A leucine on one of the target's helices, flanked in sequence by a valine and a lysine, gives this site a nonpolar landmark among charged side chains. The target is a DUF3168 domain-containing protein from Caulobacteraceae, and the binder is a 66-residue minibinder. Every structure and outcome here is computed, and none has been confirmed by experiment.

Target sequence: MADIGTEVQKAVEAELRTNTAVSSLFGGTTRIFTNKALPDSVYPHIIIGEDQIVGDDTECSEEDDVTVNVHVWAREETPEEGVLKAKAIAGAIRRALRKQLMLTGFTVDDWTYEGTRHLGDPDGETAHSIVTFTYLTTAD

Starting binder: MDFDYFEEFFIENFERFKGNEEFQKLMYLFYDFADLEDRSDSREFQEKYQEFKALFEEFLREYFNQ

A model of the two together, with the target as the first chain:
């Protein structure tokens, strides 16, 4: 049986891997991982975080709000370049994901960009940004 | 206002200009005002946008119209 959280994560990954604006910032091959940060030094990369599923039992339909956090980690030759790289990747992610995603066994009825947080360059070496979307889904 | 145009410009040109101080300033200004809640209608937004626009046009003249 398909799990809506898993299907959303898969669709997000597929969309980001095929988006040319995103891939161009990775030199053509996007590095995406699910739920876990890499242990070291492969930058930039994207981590698709754990989703949150909120059902609404006040309606006659089987609808779930699925919120996903997409993490960007980036480094460049200088801290300033790293911060800007993370911002650029986050922007490309936002543009790639503000649409109806294609899910197996579910339909996305609506999508909401919740925001982007830029956490800066905490040690002067690595930048971190988080893009958050919520998708309203219905089982097929 | 065409946020999509400016953001695409920064994405497409990042690798060429990431070390350029003027380019960096443009990106910081862009992302600073892009986060404003009442973007196109606020006076704060319009002031930041006008600063950005002037610098962006100067950047284009210097690096793309020479």
């Amino acid at each position: 049986m398909a799990d809506i959280g898993t299907e959303v994560q898969k669709a997000v990954e597929a969309e980001l891997r095929t988006n040319t604006a995103v891939s161009s910032l990775f030199g053509g091959t996007t590095r995406i991982f699910t739920n876990k940060a890499l242990p070291d030094s492969v930058y930039p990369h994207i981590i698709i975080g754990e989703d949150q599923i909120v059902g609404d039992d006040t309606e006659c339909s089987e609808e779930d709000d699925v919120t996903v956090n997409v993490h960007v980690w980036a480094r460049e030759e200088t801290p300033e370049e790293g911060v800007l790289k993370a911002k650029a990747i986050a922007g490309a992610i936002r543009r790639a994901l503000r649409k109806q995603l294609m899910l197996t066994g579910f339909t996305v009825d609506d999508w909401t960009y919740e925001g982007t947080r830029h956490l800066g360059d905490p040690d002067g070496e690595t930048a971190h940004s988080i893009v958050t979307f919520t998708y309203l889904t219905t089982a097929d | 206002m065409d946020f999509d145009y400016f953001e695409e410009f920064f994405i497409e040109n990042f690798e060429r200009f990431k070390g350029n101080e003027e380019f960096q300033k443009l990106m910081y200004l862009f992302y600073d005002f892009a986060d404003l809640e009442d973007r196109s209608d606020s006076r704060e937004f319009q002031e930041k946008y006008q600063e950005f626009k002037a610098l962006f046009e100067e950047f284009l003249r210097e690096y793309f119209n020479q």

That leucine is L84. The binder's F14, on helix 1, touches it, as do Q24, M27 and Y28 on helix 2, while Y31 rests against the target's K87. Earlier in helix 1, the binder's D4, E7 and E8 form salt bridges with the target's R95 or R98. Each step is made on the best design so far, called the reference, which is initially the starting binder.

The F14N/Y31V variant is predicted to be a far weaker binder than the reference. The binder's F14 lies against the target's L84 and K85, and Y31 against K87, but with both rings gone the model cannot place the binder reliably. Lost aromatic surface is a likely cause, though the blame cannot be divided between the replacements.

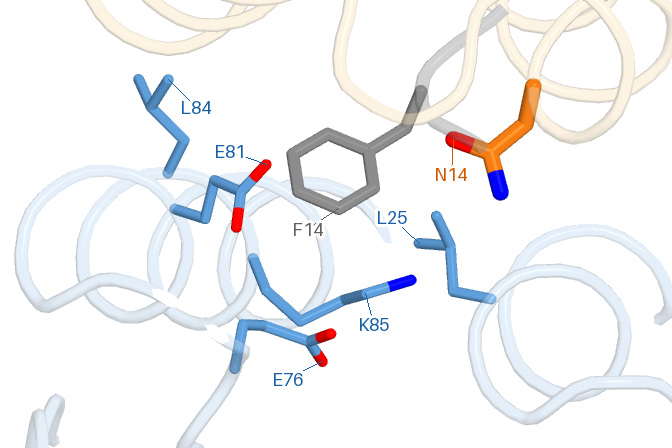
F14N near the target's L25, E76, E81, L84 and K85, with the old side chain gray, the new one orange and target residues blue. Each close-up shows one of several predicted models, with close polar atoms joined by dashes; the text counts only contacts that most of the models share.

Against the reference, Y28F wins on predicted affinity. The helix 2 tyrosine touches the target's V83, L84 and K87; phenylalanine keeps V83 and L84 and trades K87 for E80. The binder's I11 also leaves the target's A21. A ring without a hydroxyl may sit more comfortably on this largely nonpolar patch. Y28F joins the reference.

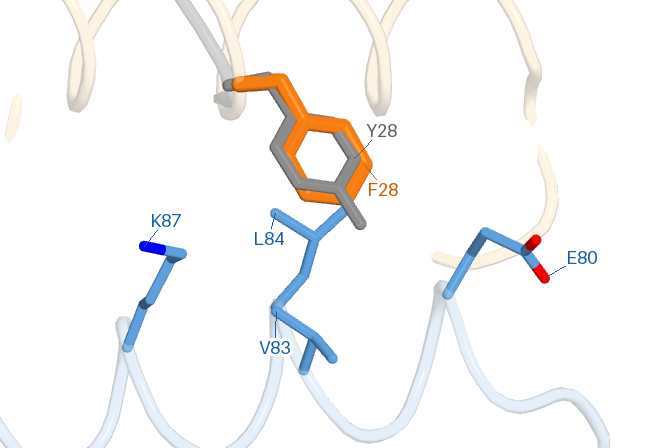
Y28F with the target's E80, V83, L84 and K87.

Variant E7H behaves in the model as a compromised binder. In the reference, this helix 1 glutamate touches the target's G91 and R95 and forms a salt bridge with R94. Histidine instead meets A88, G91 and A92, hydrogen bonding to the A92 backbone. The binder shifts, and its D4 and E8 lose salt bridges to the target's R98 and R95. New contacts apparently cannot repay the disrupted charge pairing.

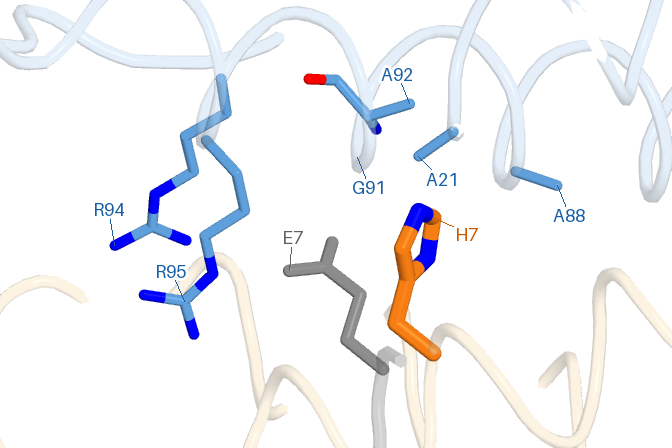
E7H with the target's A21, A88, G91, A92, R94 and R95.

The modeled complex suggests that M27W greatly loosens binding. Methionine on helix 2 touches only the target's L84, whereas tryptophan also reaches K87 and A88. Meanwhile, the binder's K18 parts from the target's E76, and F28 from E80. The rigid indole may be too bulky for a space that a flexible methionine fits.

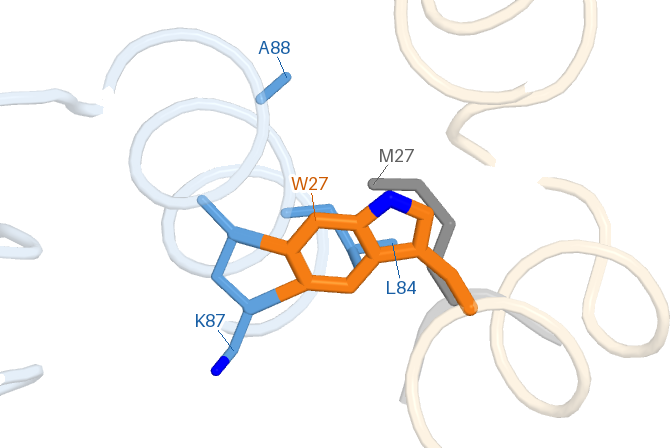
M27W with the target's L84, K87 and A88.

The predicted binding of D4W/E7Y underperforms the reference. On helix 1, D4 pairs with the target's R94, R95 and R98, and E7 with R94. Tryptophan still leans on R95 and R98, and tyrosine hydrogen bonds to R94, but neither supplies a negative charge. That probably explains the loss, even though the binder's D35 and E37 pick up salt bridges to R94.

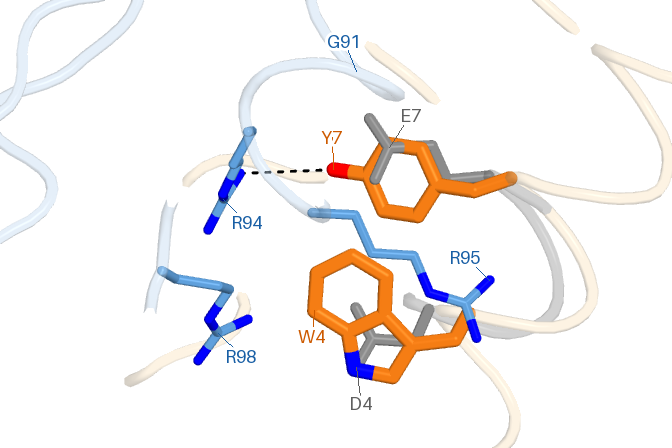
D4W/E7Y with the target's G91, R94, R95 and R98.

If E8D is applied, binding is expected to go up. Both acids form a salt bridge from helix 1 to the target's R95, while the binder's I11 loses the target's A92 and K18 loses E76. These contacts do not explain the gain, although a shorter side chain might give up less freedom on pairing. E8D is carried forward alongside Y28F.

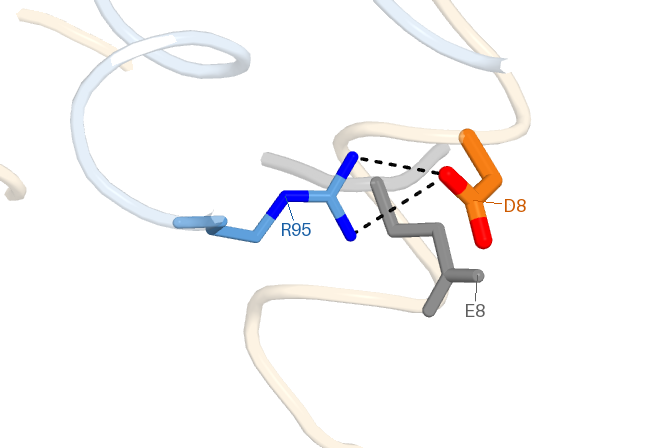
E8D with the target's R95.

The A34L variant is predicted to be neither appreciably stronger nor weaker. This helix 2 position makes no lasting contact with the target as alanine or leucine, so the added nonpolar surface seems to go unused. The reference keeps alanine.

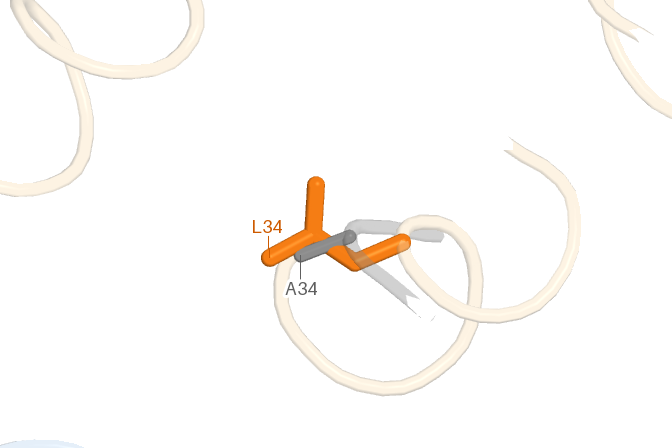
A34L, with no target residue close enough to be drawn.

Against the reference, F14K loses heavily on predicted affinity. The phenylalanine touches the target's E76, L84 and K85, and with lysine the model finds no dependable binding arrangement. Lysine lacks the broad nonpolar face of the ring and would bring a positive charge near K85. Unlike the earlier double replacement, this step isolates position 14.

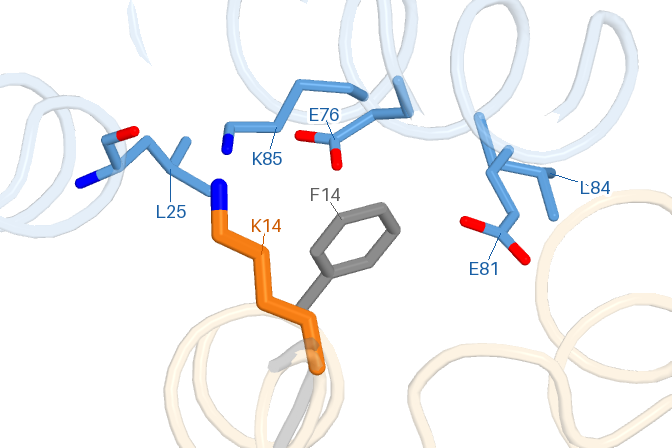
F14K laid onto the earlier design's pose, with the target's L25, E76, E81, L84 and K85.

Variant I11L/E37Y is modeled as a poorer binder. On helix 1, leucine retains isoleucine's contact with the target's L25 and adds A88. In the loop after helix 2, tyrosine gives up glutamate's salt bridge to R94 and finds no stable partner. The lost charge pair is a plausible cause, but the change of shape at position 11 could also contribute.

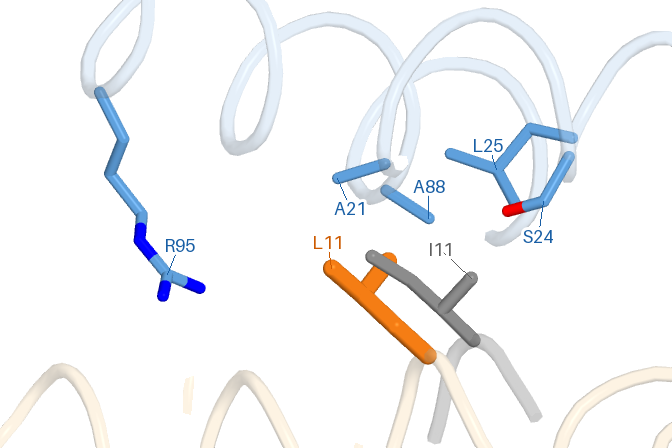
I11L with the target's A21, S24, L25, A88 and R95.

The modeled complex suggests that L36M leaves binding essentially unchanged. Neither side chain engages the target consistently from this spot on helix 2, which fits the lack of effect. Leucine stays.

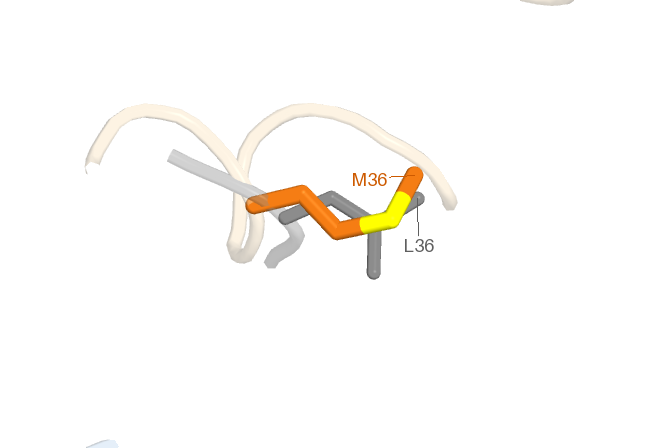
L36M, with no target residue near enough to show.

Y31K falls short of the reference in predicted binding. The helix 2 tyrosine covers the target's K87 and A88. Lysine still touches K87 and hydrogen bonds to its backbone, but loses A88, which the binder's M27 now reaches. The binder's D4 also loses its salt bridge to the target's R95. A slender, positive side chain beside another lysine seems a poor substitute for tyrosine.

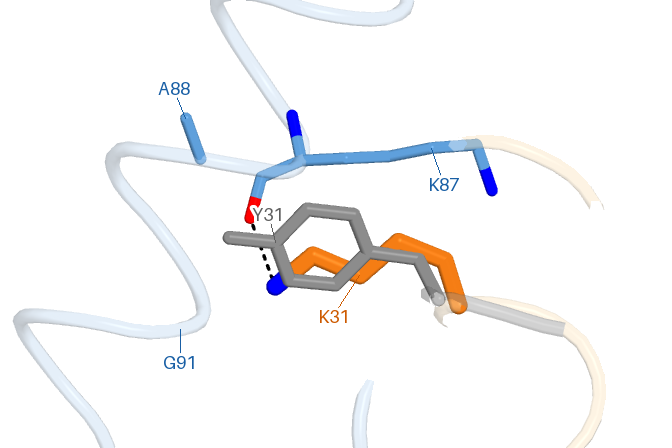
Y31K with the target's K87, A88 and G91.

If D4G/F28L is applied, binding is expected to stay about flat. Glycine gives up the salt bridge to the target's R95 and only grazes that residue. Leucine keeps L84 and K87 but loses V83, and the binder's I11 regains the target's A21. Neither D4 nor the ring at position 28 appears indispensable, although opposing effects could be canceling. The reference is unchanged.

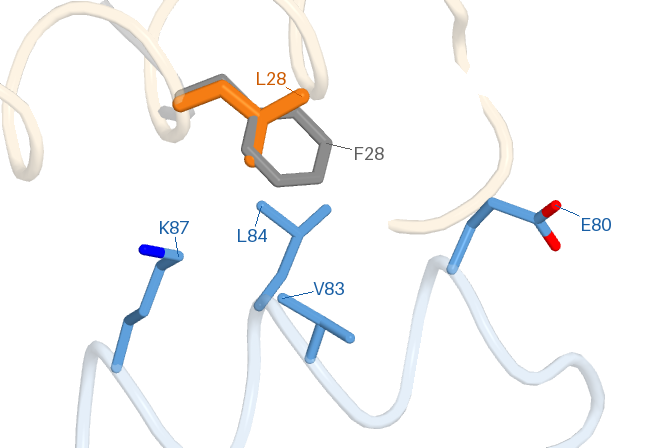
F28L with the target's E80, V83, L84 and K87.

The D41G variant is predicted to bind about as strongly as the reference. This loop position has no persistent target contact before or after. A hydrogen bond appears between the binder's D35 and the target's H118 without evident benefit, and the replacement is not kept.

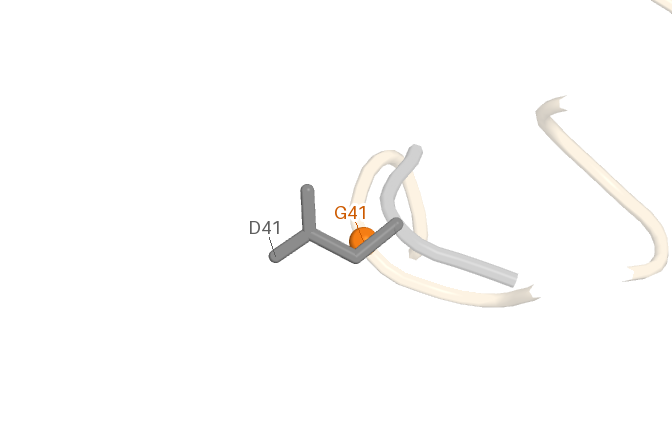
D41G, with no target residue close enough to be drawn.

Against the reference, F6Y roughly ties on predicted affinity. Although it lies on helix 1 next to E7, neither ring holds a contact with the target, so the new hydroxyl has no partner there. Phenylalanine remains.

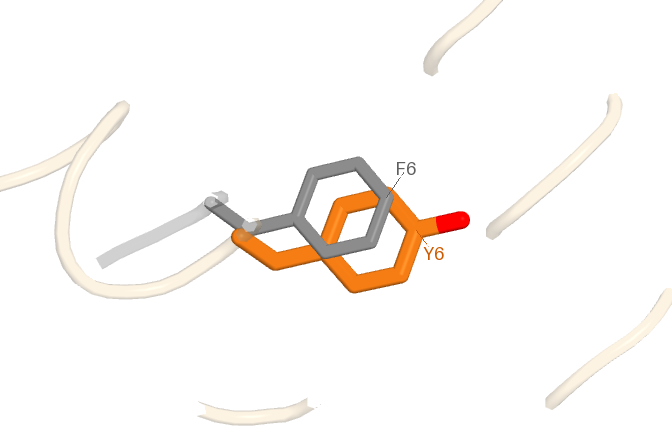
F6Y, with no target residue within drawing range.

Variant F3L/F33I behaves in the model as an improved binder. Position 3 on helix 1 and position 33 on helix 2 have no regular target contacts in either design, so the contacts offer no explanation. The smaller aliphatic side chains might alter how the binder's own helices settle, but neither can be credited alone. Both enter the reference.

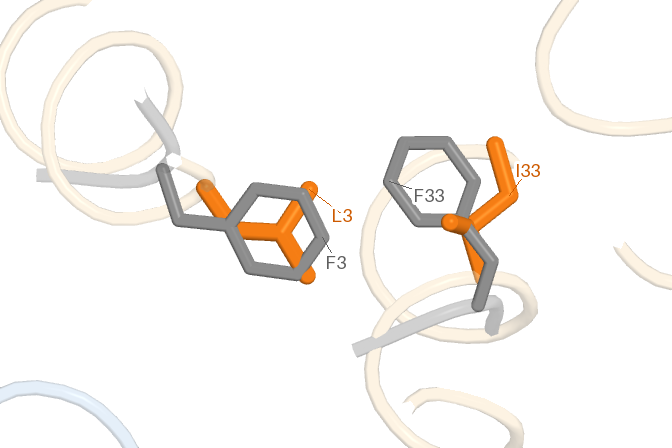
F3L/F33I, with no target residue close enough to be drawn.

The modeled complex suggests that Y31F loosens binding. Phenylalanine keeps the target's K87 but, like lysine before it, loses A88. The binder's F28 also leaves K87, and K18 leaves the target's E81. Removing a hydroxyl helps at position 28 yet hurts here, perhaps because tyrosine's full length and ring together are needed to span K87 and A88.

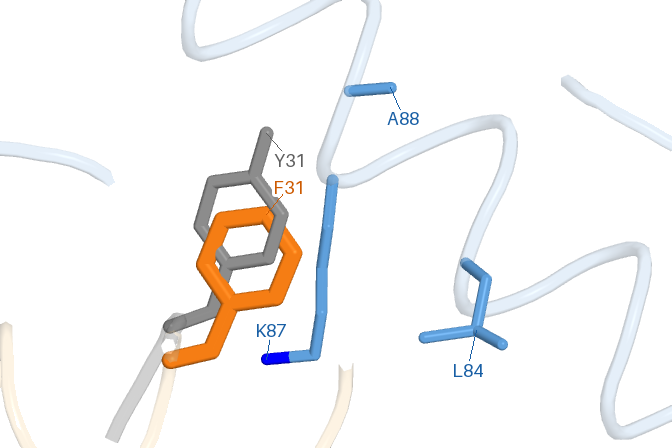
Y31F with the target's L84, K87 and A88.

The predicted binding of F14L trails the reference. Phenylalanine touches the target's L84 and K85, whereas leucine reaches only K85. The binder's neighboring E15 loses its salt bridge to K85, along with an unfavorable approach to the target's E76. Nonpolar character alone seems insufficient without the reach of the ring.

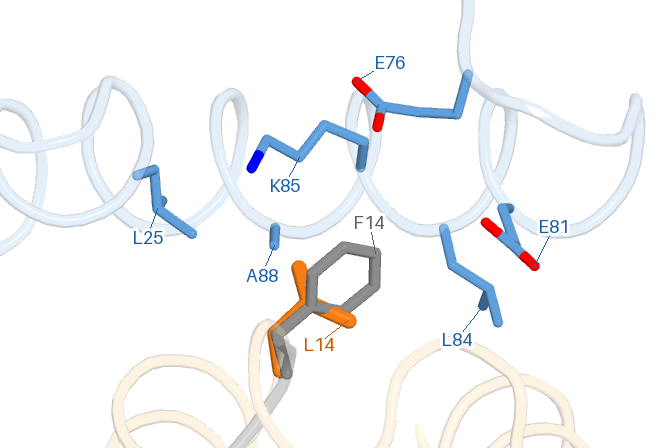
F14L with the target's L25, E76, E81, L84, K85 and A88.

If D8E is applied, restoring the original residue, binding is expected to go down. The salt bridge to the target's R95 persists. The binder's I11 and F14 gain nonpolar contacts, while K18 loses the target's E81 and F28 loses K87. The cause is unclear from these trades, but the preference for aspartate now holds in both directions.

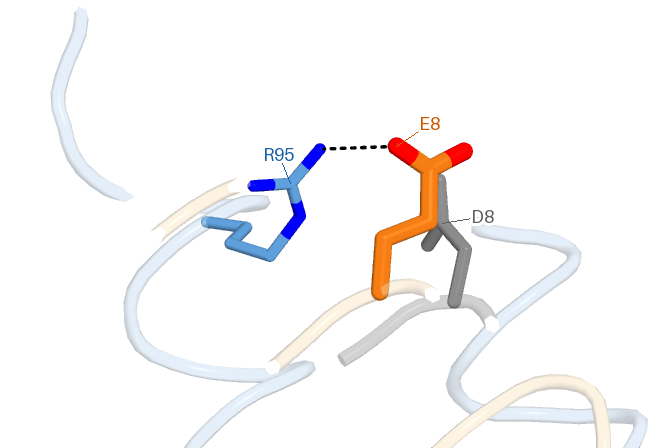
D8E with the target's R95.

The F14E variant is predicted to be a much weaker binder. Glutamate forms a salt bridge with the target's K85 but abandons L84, and the binder's E15 and K18 lose their salt bridges to K85 and E76. A new charge pair apparently cannot replace the ring's cover over L84.

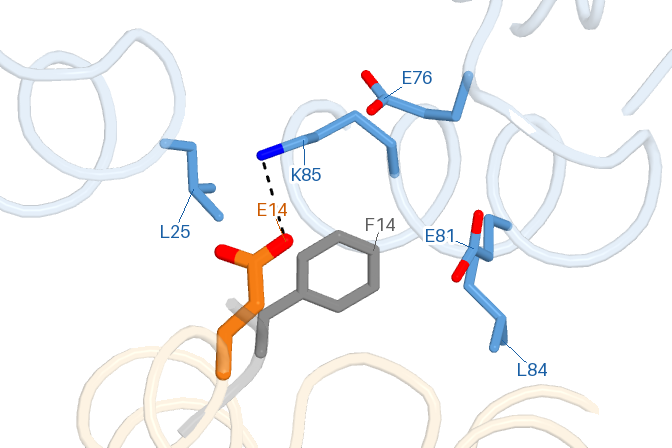
F14E with the target's L25, E76, E81, L84 and K85.

The best design overall carries F3L/E8D/Y28F/F33I. It is predicted to bind far better than the starting binder, and its interface is modeled with confidence.

Final binder: MDLDYFEDFFIENFERFKGNEEFQKLMFLFYDIADLEDRSDSREFQEKYQEFKALFEEFLREYFNQ

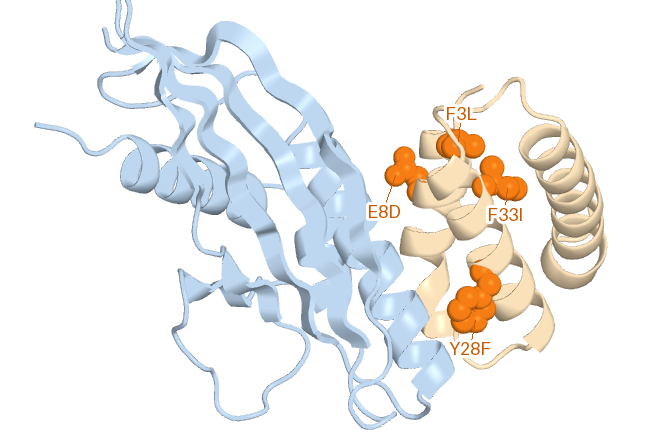
The final complex, with the target pale blue, the binder pale orange and side chains that differ from the start as orange spheres.

The predictions favor a binder that surrounds the target's L84 with well-fitted nonpolar side chains. Position 14 wants phenylalanine, since leucine costs predicted affinity and either charge costs much more. Position 27 favors methionine over bulky tryptophan, and position 28 phenylalanine over tyrosine, with leucine tolerated there in combination with D4G. Position 31 favors tyrosine across the target's K87 and A88, ahead of phenylalanine or lysine.

Facing the target's arginines, the predictions favor acids: glutamate at position 7 and the shorter aspartate at position 8, with D4 apparently more dispensable. The binder's I11, against the target's A21 and L25, and E37, paired with R94, are best retained, though they are tested only together. Away from the interface, L3 and I33 help as a pair, while the replacements at 6, 34, 36 and 41 make little predicted difference. The changes to avoid are those that uncover or crowd L84, or trade the charge pairing of helix 1 for ring contacts.